A binder for this site on a bacterial MobA-like NTP transferase domain-containing protein has to deal with mixed chemistry. The surface presents a strand whose backbone can form hydrogen bonds, nonpolar isoleucine, leucine and proline side chains, and acidic groups interspersed with arginines. Covering the nonpolar parts means also accommodating the charges beside them.

All structures and outcomes described here are model predictions, not experimental results.

Target sequence: MDSQQQQPITDCVILAGGSGVRMGGPKALLEVGGETLLRHQFELLSALFPRTSIALKNDRLIDKIDPLNWHQILIDPPDSRSLLDVLGSIITRVNGPVFIAAVDLPQLTASIVTTICSHHSTGISVIPVEQDRPQPLAAVWDPAALEVLEPADGDLALLAWVRRARTRLLRWPVDFPEHRDDTTSRPFQNLNSPEDLDSLEPDS

Starting binder, a 78-residue minibinder: MRRPGRVLVPVVIRTKRGRRLRLLYEVDLEKTRDPEEALDDYEDRLRDRADEERLRRTFDRARRRVRRYERRRRRRRR

In silico complex, binder last:
């Protein structure tokens, strides 16, 4: 019996780029609970999307990533200067609505991802908000967002793009029906430091 | 569809375990200083992982797209 949840978006892309150098290596290869973050995210997303791809800074990491059944390995363009360039390229290459997830969100769940995807309609990106902060790296991006993409760098540029694009903002937890009373979970919290790993350990 | 200033290069390689992986390179012709050099570099790095003749044909096709773009760009300057 197929237990896979049904939703119309066919593609997701995991961002595994090199923001993890400060942690002694790529975050994608960091282990939590006996598996890499990359394997964890792949297992979650491949159960929900028929095509799960990964975006890499360059092709030198191919032998270091987990040997998973990737639909495609998207290599960043050689002169990419910013996260906006990378996201625009991904959306262009998928050529359709795409769920884009940073690898360092170990607390995402199938229910959360499915809810985000269920709010998509043609021309509208769907971006969750946690504690008044949009989460564009756990979001459905629609190709229409490319029409207002401007060359820019930094976190403010990404947020400006979210504001310029047609977006539906989903406020955590009130806009997630199965989670409306959940005042304590932080599913969109990035894993940024070794101290964050300690907070994920079970009580002993 | 395709944007005229971008060249996409799909390549199939095999991992050390023999699994096929589908790579997709992109070269942005508006931003890349030497797009044919970038394509040459990609091809060189993949020679040990893919069928050499198929790799050559794939990258030759990409180089033809670069040259076509450059011809169109020269005409637009008029």
């Amino acid at each position: 019996m197929d237990s896979q949840q049904q939703q119309p978006i066919t593609d997701c892309v995991i961002l595994a780029g090199g923001s993890g150098v400060r942690m002694g290596g790529p975050k994608a290869l960091l282990e939590v609970g006996g598996e890499t973050l990359l394997r964890h995210q792949f297992e979650l997303l491949s159960a929900l999307f028929p095509r799960t791809s990964i975006a890499l800074k360059n092709d030198r990491l191919i032998d270091k990533i987990d040997p998973l059944n990737w639909h495609q390995i998207l290599i960043d363009p050689p002169d990419s200067r910013s996260l906006l360039d990378v996201l625009g390229s991904i959306i262009t290459r998928v050529n359709g609505p795409v769920f884009i997830a940073a690898v360092d969100l170990p607390q995402l769940t199938a229910s959360i991802v499915t809810t985000i995807c269920s709010h998509h309609s043609t021309g509208i990106s769907v971006i969750p908000v946690e504690q008044d902060r949009p989460q564009p790296l756990a979001a459905v991006w629609d190709p229409a967002a490319l029409e207002v993409l401007e060359p820019a760098d930094g976190d403010l540029a990404l947020l400006a793009w979210v504001r310029r694009a047609r977006t539906r903002l989903l406020r955590w937890p009130v806009d997630f029906p199965e989670h409306r009373d959940d005042t304590t979970s932080r599913p969109f919290q990035n894993l940024n430091s070794p101290e964050d790993l300690d907070s994920l350990e079970p009580d002993s | 569809m395709r944007r005229p200033g971008r060249v996409l290069v799909p390549v199939v390689i095999r991992t050390k375990r023999g699994r096929r992986l589908r790579l997709l390179y992109e070269v942005d012709l508006e931003k890349t200083r030497d797009p044919e050099e970038a394509l040459d570099d990609y091809e060189d790095r993949l020679r040990d992982r893919a069928d050499e003749e198929r790799l050559r044909r794939t990258f030759d096709r990409a180089r033809r797209r670069v040259r076509r773009y450059e011809r169109r760009r020269r005409r637009r300057r008029r």

The binder's second strand pairs with the target strand running from Q72 to I75, while its first helix and nearby loops face target aspartates. Each trial is compared with the current lead, initially the starting design, and its replacements are dropped unless stated otherwise.

## Trial 1: position 42

Replacing Y with N at position 42, in the first helix, makes predicted binding much weaker. The tyrosine only grazes target D59, D76 and P78, and asparagine makes no consistent target contact. Such light contacts hardly explain the loss, so the ring may also support the binder's fold.

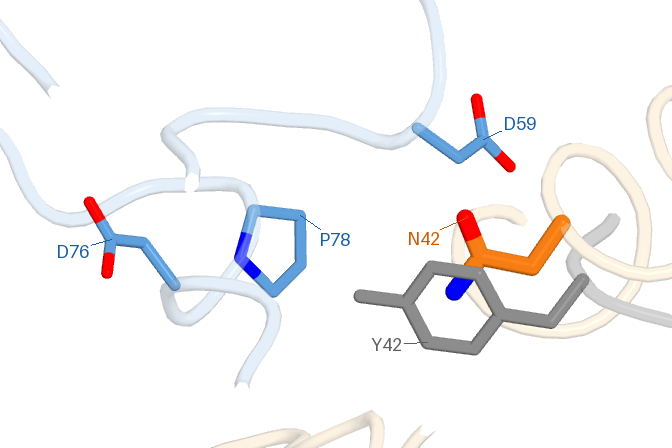
Y to N at position 42 near target D59, D76 and P78, with the old side chain gray, the new one orange and target residues blue. In every panel, a dashed line is a polar contact in that particular model; a bond that most other predictions lack is treated as absent in the text.

## Trial 2: position 21

With L to F at position 21, the design is far less likely to bind, by the model. This second-strand leucine rests against target I73, whereas the variant cannot be placed reliably. The larger, rigid ring may fit poorly beside the paired strands.

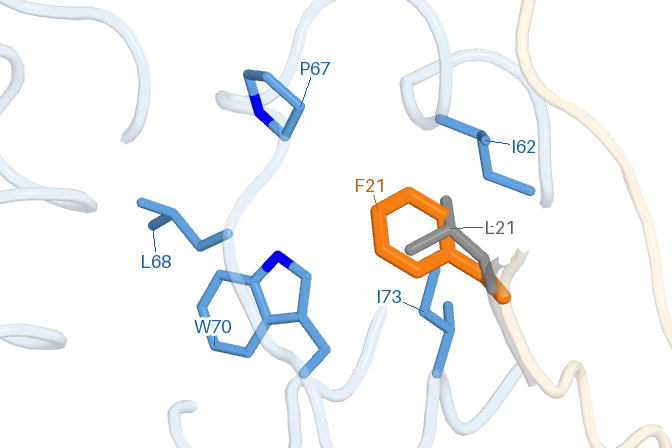
L to F at position 21, with target I62, P67, L68, W70 and I73.

## Trial 3: positions 8, 24 and 27

Predicted affinity increases with L to I at position 8, L to V at position 24 and V to I at position 27. All three carry forward into the new lead.

On the first strand, binder I8 still lies against target R93. On the second, V24 retains the leucine's packing against target Q72, L74 and R93, and its backbone hydrogen bonds to I73, I75 and R93. Binder I27 packs against target P78, which valine only brushed, and binder R22 gains a hydrogen bond to target Q72. Beta-branched residues suit strands, which may help at positions 8 and 24, but this trial cannot divide the credit.

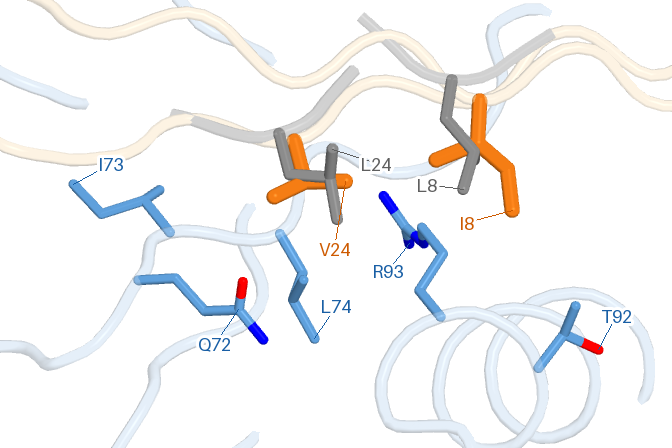
L to V at position 24 and L to I at position 8, with target Q72, I73, L74, T92 and R93.

## Trial 4: positions 23, 25 and 27

Three second-strand replacements, L to M at position 23, Y to F at position 25 and I to R at position 27, come out far behind in the prediction. In the lead, binder L23 covers target I62 and I73, Y25 hydrogen-bonds to target D59 and packs against it and I75, and I27 meets target P78. The variant has no dependable pose. Added flexibility, the missing hydroxyl or a charge beside proline could each contribute.

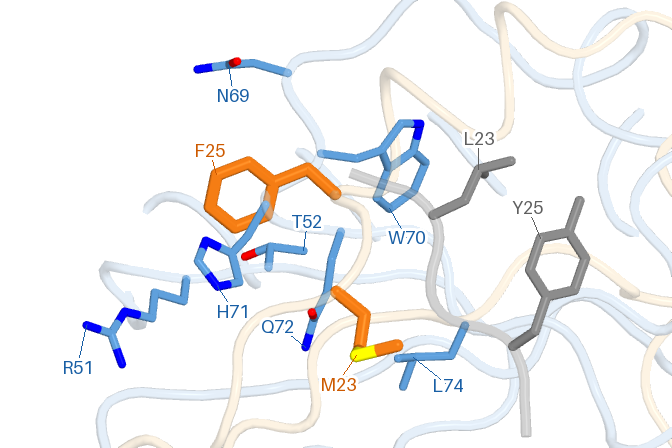
L to M at position 23 and Y to F at position 25, with the variant laid onto the earlier pose near target N69, W70, H71, Q72 and L74.

## Trial 5: positions 17, 21 and 42

Combining R to A at position 17, L to G at position 21 and Y to R at position 42 is predicted to be very harmful. The binder loses a glancing loop contact with target P67 at position 17 and its packing on target I73 at position 21. Binder R42 forms a salt bridge with target D59, but binder E26 loses its own with target R93. Glycine may loosen the strand, and the new ion pair does not rescue the combination.

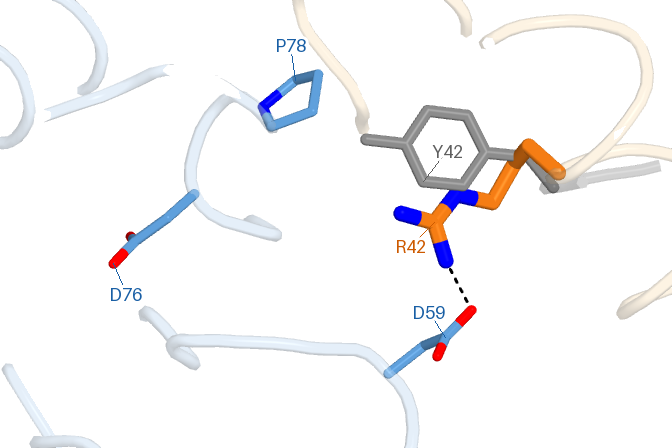
Y to R at position 42, with target D59, D76 and P78.

## Trial 6: position 49

R to Q at position 49 leaves predicted affinity about the same. The loop arginine forms a salt bridge with target D63, while glutamine has no lasting target contact. That bridge appears dispensable, perhaps because water competes well for both charges.

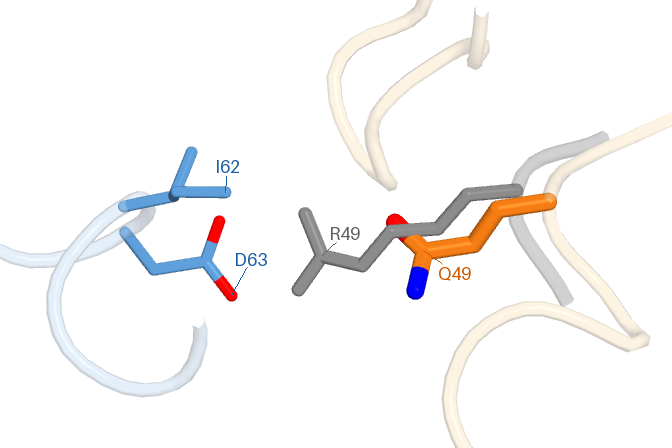
R to Q at position 49, with target I62 and D63.

## Trial 7: position 31

Exchanging K for R at position 31 is predicted to be harmless, with no gain. Both side chains reach from a loop to form a salt bridge with target D85. Arginine also packs against target D79 but approaches the positive target R81, and these effects may cancel.

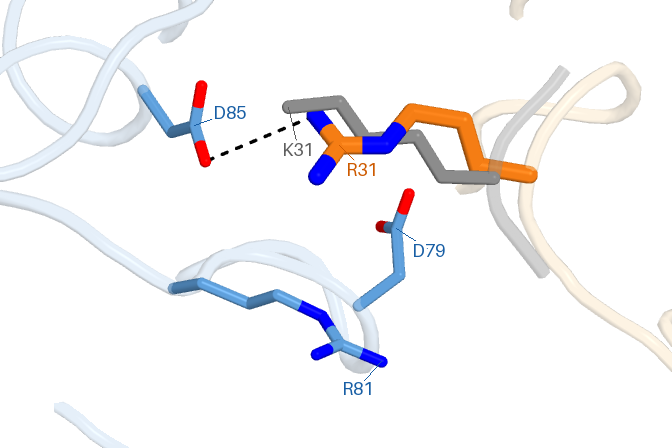
K to R at position 31, with target D79, R81 and D85.

## Trial 8: positions 3, 25 and 26

Predicted binding is much weaker after R to Y at position 3, Y to F at position 25 and E to I at position 26. The binder shifts on the target. Position 3, in the opening loop, trades hydrogen bonds to target T92 and the G88 backbone for packing on P67. Binder F25 leaves target D59 and I75 and only skims H71 and Q72. Binder I26 lies against target I73, away from the glutamate's partners P77, S89 and R93. The lost polar contacts may have helped align the strands, though no single replacement can be blamed.

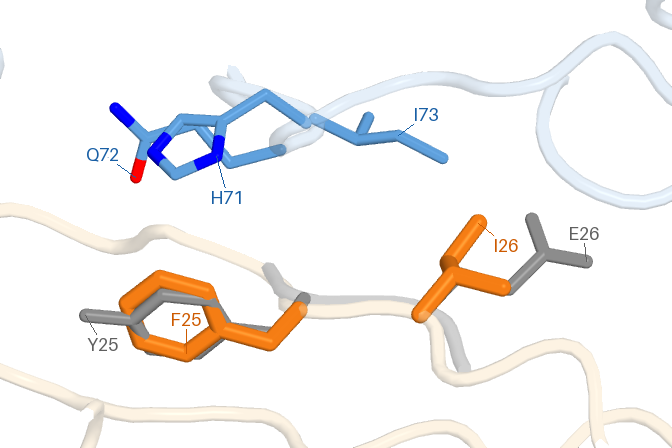
E to I at position 26 and Y to F at position 25, with the old binder laid onto the new pose near target H71, Q72 and I73.

## Trial 9: positions 25, 33 and 49

Y to H at position 25, R to M at position 33 and R to K at position 49 together cause a large decrease in predicted affinity. Histidine keeps the hydrogen bond to target D59 and the packing on I75, but no longer packs against D59. Loop position 33 still just reaches target D79, and binder K49 preserves the bridge to target D63. The smaller ring may matter, but these modest contact changes leave the size of the drop unexplained.

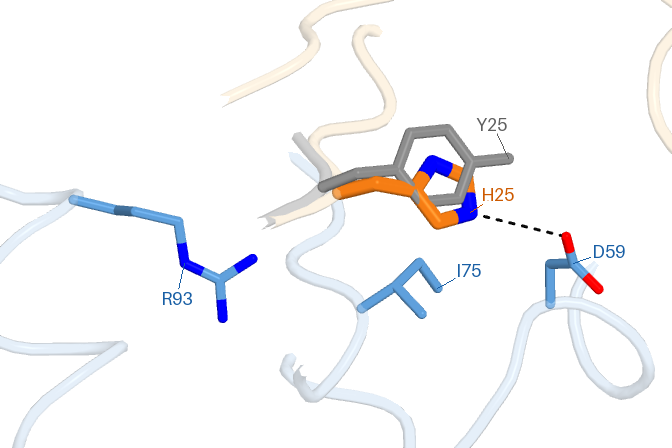
Y to H at position 25, with target D59, I75 and R93.

## Trial 10: position 8

Restoring the starting residue, I to L at position 8, makes predicted binding weaker. Either side chain contacts target R93, but with leucine, binder V24 no longer packs against that arginine. This isolates one replacement from trial 3 and suggests that isoleucine helps organize the neighboring packing.

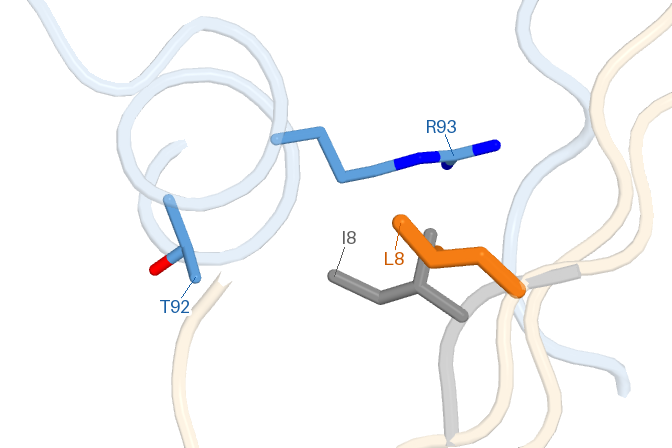
I to L at position 8, with target T92 and R93.

## Trial 11: positions 1, 23 and 45

A variant with M to Y at position 1, L to A at position 23 and R to M at position 45 is much less likely to bind, by the model. The terminal tyrosine keeps methionine's contact with target E147 and adds L146 and a backbone hydrogen bond to N95. Binder A23 loses target I62 and scarcely reaches I73. In the first helix, binder M45 still touches target D59 but cannot form arginine's salt bridge. Losses at the center plausibly outweigh gains at the edge.

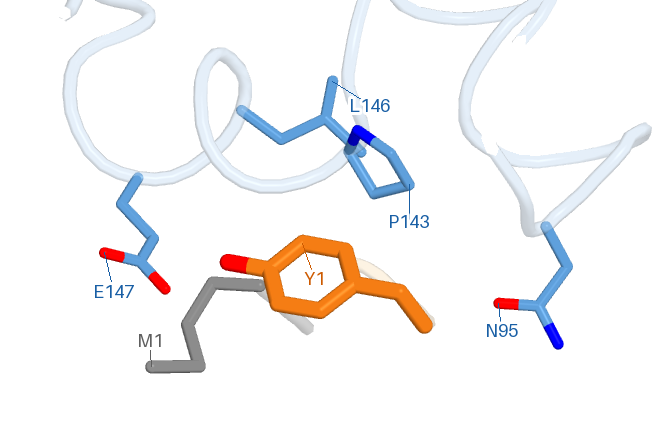
M to Y at position 1, with the old binder laid onto the new pose near target N95, P143, L146 and E147.

## Trial 12: positions 8, 38 and 49

The combination of I to D at position 8, A to I at position 38 and R to Y at position 49 comes out behind in the prediction. Despite its opposite charge, binder D8 hardly contacts target R93, and binder V24 loses its packing there too. Binder I38, in the first helix, gains packing on target P78 as binder I27 loses it. Binder Y49 replaces the salt bridge to target D63 with a hydrogen bond and packing. The disruption around R93 echoes trial 10 and may contribute.

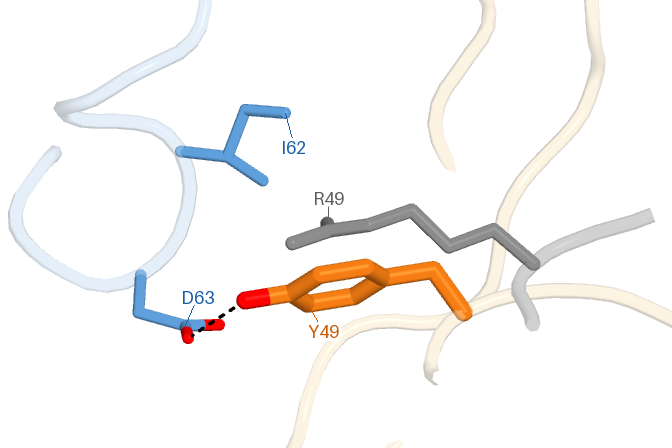
R to Y at position 49, with target I62 and D63.

## Trial 13: position 26

E to Y at position 26 makes predicted binding stronger, and this design becomes the current lead. The second-strand glutamate contacts target P77, hydrogen-bonds to S89 and forms a salt bridge with R93. Tyrosine gives up those polar bonds and packs against target P77, S89, T92 and R93. Binder K31 and A38 also gain packing on target D85 and P78, respectively. A broad ring seems to suit this patch better than a charge, perhaps by covering the proline and the arginine together.

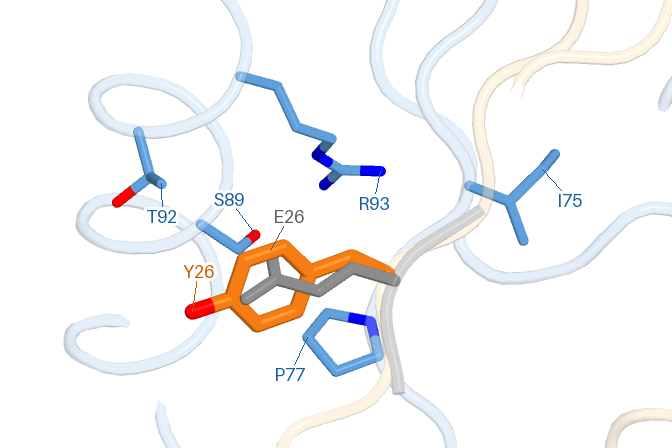
E to Y at position 26, with target I75, P77, S89, T92 and R93.

## Trial 14: position 2

With R to L at position 2, predicted binding is essentially unchanged. The arginine has no persistent target contact, and leucine merely grazes target T92. This loop position probably lies too far out to matter much.

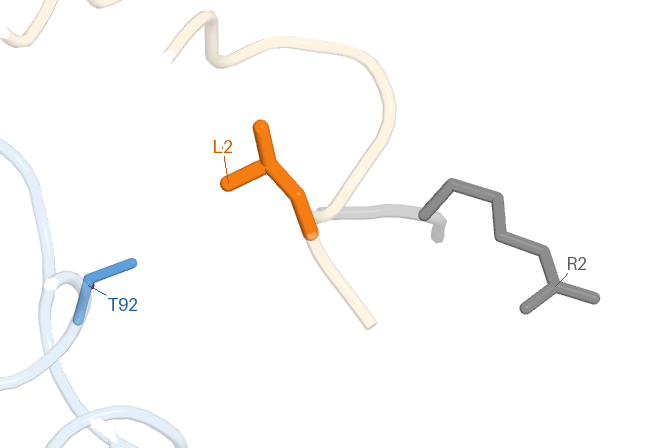
R to L at position 2, with the old binder laid onto the new pose near target T92.

## Trial 15: position 31

K to R at position 31, now alongside binder Y26, again comes out level in the prediction. Arginine keeps the bridge to target D85, adds one to D153, and packs against P151 instead of D85. The extra ion pair brings no evident benefit, suggesting that either positive residue serves.

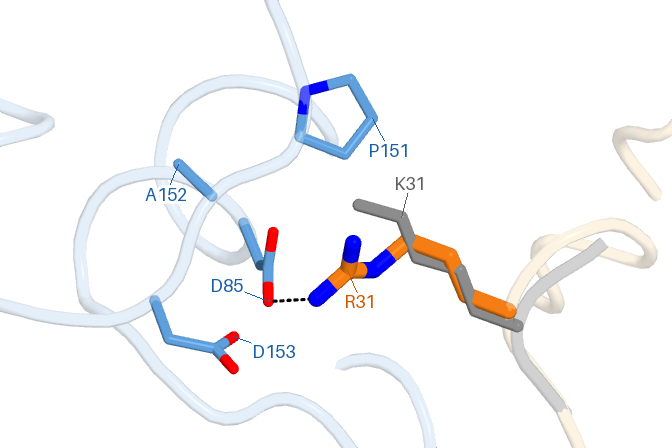
K to R at position 31, with target D85, P151, A152 and D153.

## Trial 16: positions 6, 8 and 23

Predicted affinity decreases sharply with R to Q at position 6, I to E at position 8 and L to Q at position 23. No reliable pose emerges. Binder R6, on the first strand, has no regular target contact in the lead, but I8 packs against target R93 and L23 against target I62 and I73. Making both nonpolar side chains polar is a plausible cause, though their effects are not separated.

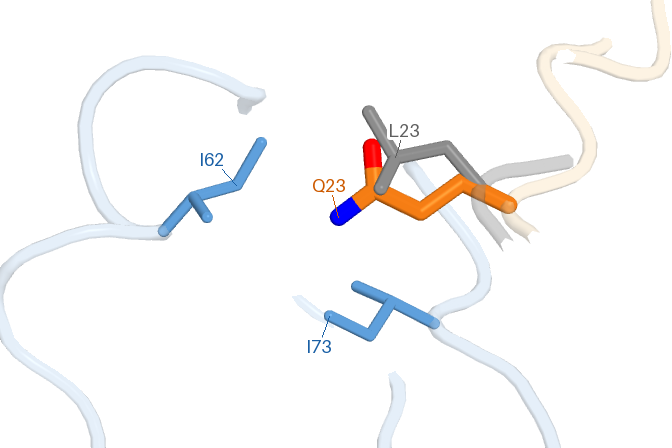
L to Q at position 23, with the variant laid onto the earlier pose near target I62 and I73.

## Trial 17: position 49

R to E at position 49 is predicted to be strongly harmful. A negative charge now sits beside target D63 in place of the salt bridge. Farther away, binder I27 loses its packing on target P78, and binder R33 its backbone hydrogen bond to target D79. Since neutral glutamine was tolerated on an earlier lead, repulsion is a likelier cause than the missing bridge.

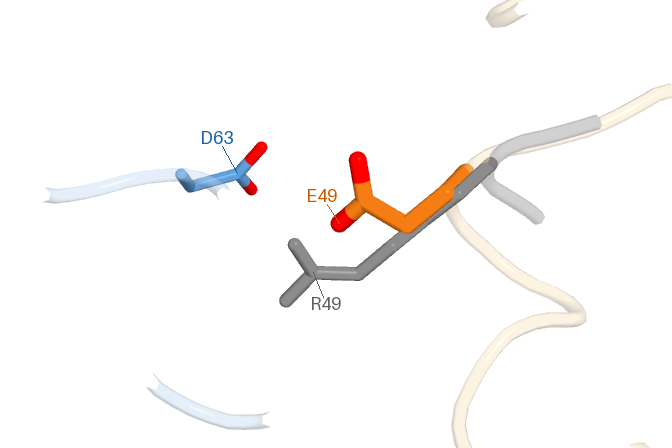
R to E at position 49, with the old binder laid onto the new pose near target D63.

## Trial 18: position 22

Replacing R with N at position 22 makes no appreciable difference to predicted affinity. Both second-strand residues pack against target Q72 and pair backbone to backbone with I73. Asparagine hydrogen-bonds to the target H71 backbone instead of Q72. The preserved strand pairing probably matters more than the side chain's partner.

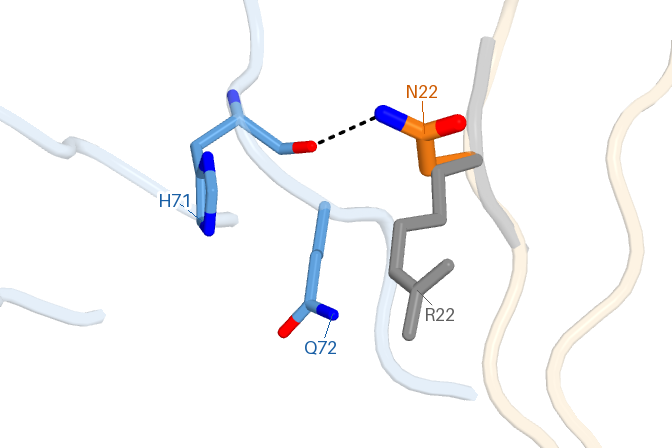
R to N at position 22, with target H71 and Q72.

## The final design

The best design is the lead from trial 13. It carries L to I at position 8, L to V at position 24, E to Y at position 26 and V to I at position 27. It comes out far ahead of the start in the prediction, and its interface is modelled with confidence.

Final sequence: MRRPGRVIVPVVIRTKRGRRLRLVYYIDLEKTRDPEEALDDYEDRLRDRADEERLRRTFDRARRRVRRYERRRRRRRR

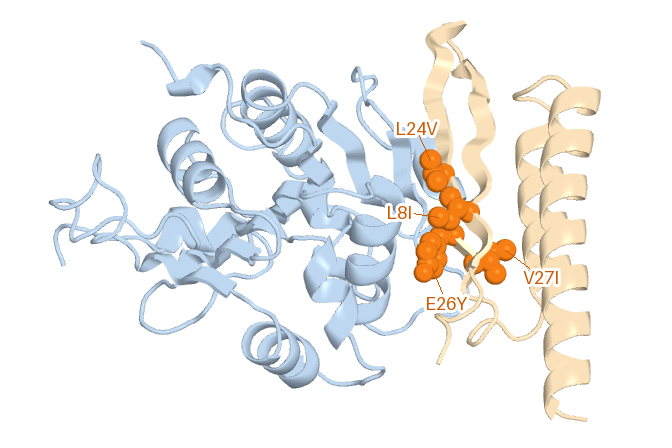
The whole final complex, with the target pale blue, the binder pale orange and side chains that differ from the start shown as orange spheres.

## What this target wants

The predictions favor a binder strand that pairs with target I73 and I75 through the backbones of binder positions 22 and 24. Around it, they favor nonpolar packing at target R93, with isoleucine at binder position 8 and tyrosine at 26, each supported by a single replacement. Binder V24 and I27, the latter against target P78, belong to the favored set but were never tested alone.

The predictions also favor keeping binder L21 and Y42. Binder L23 over target I62 and I73, and Y25 and R45 at target D59, look worth retaining, although that evidence comes from combined replacements. There is more freedom at the margins: the binder tolerates leucine at position 2, asparagine at 22, lysine or arginine at 31, and glutamine at 49.

By the model, the things to avoid are a negative charge facing target D63, phenylalanine at binder position 21 and asparagine at 42. Combinations that put small or polar residues in place of the central nonpolar ones also fare poorly, and extra salt bridges alone offer no predicted gain.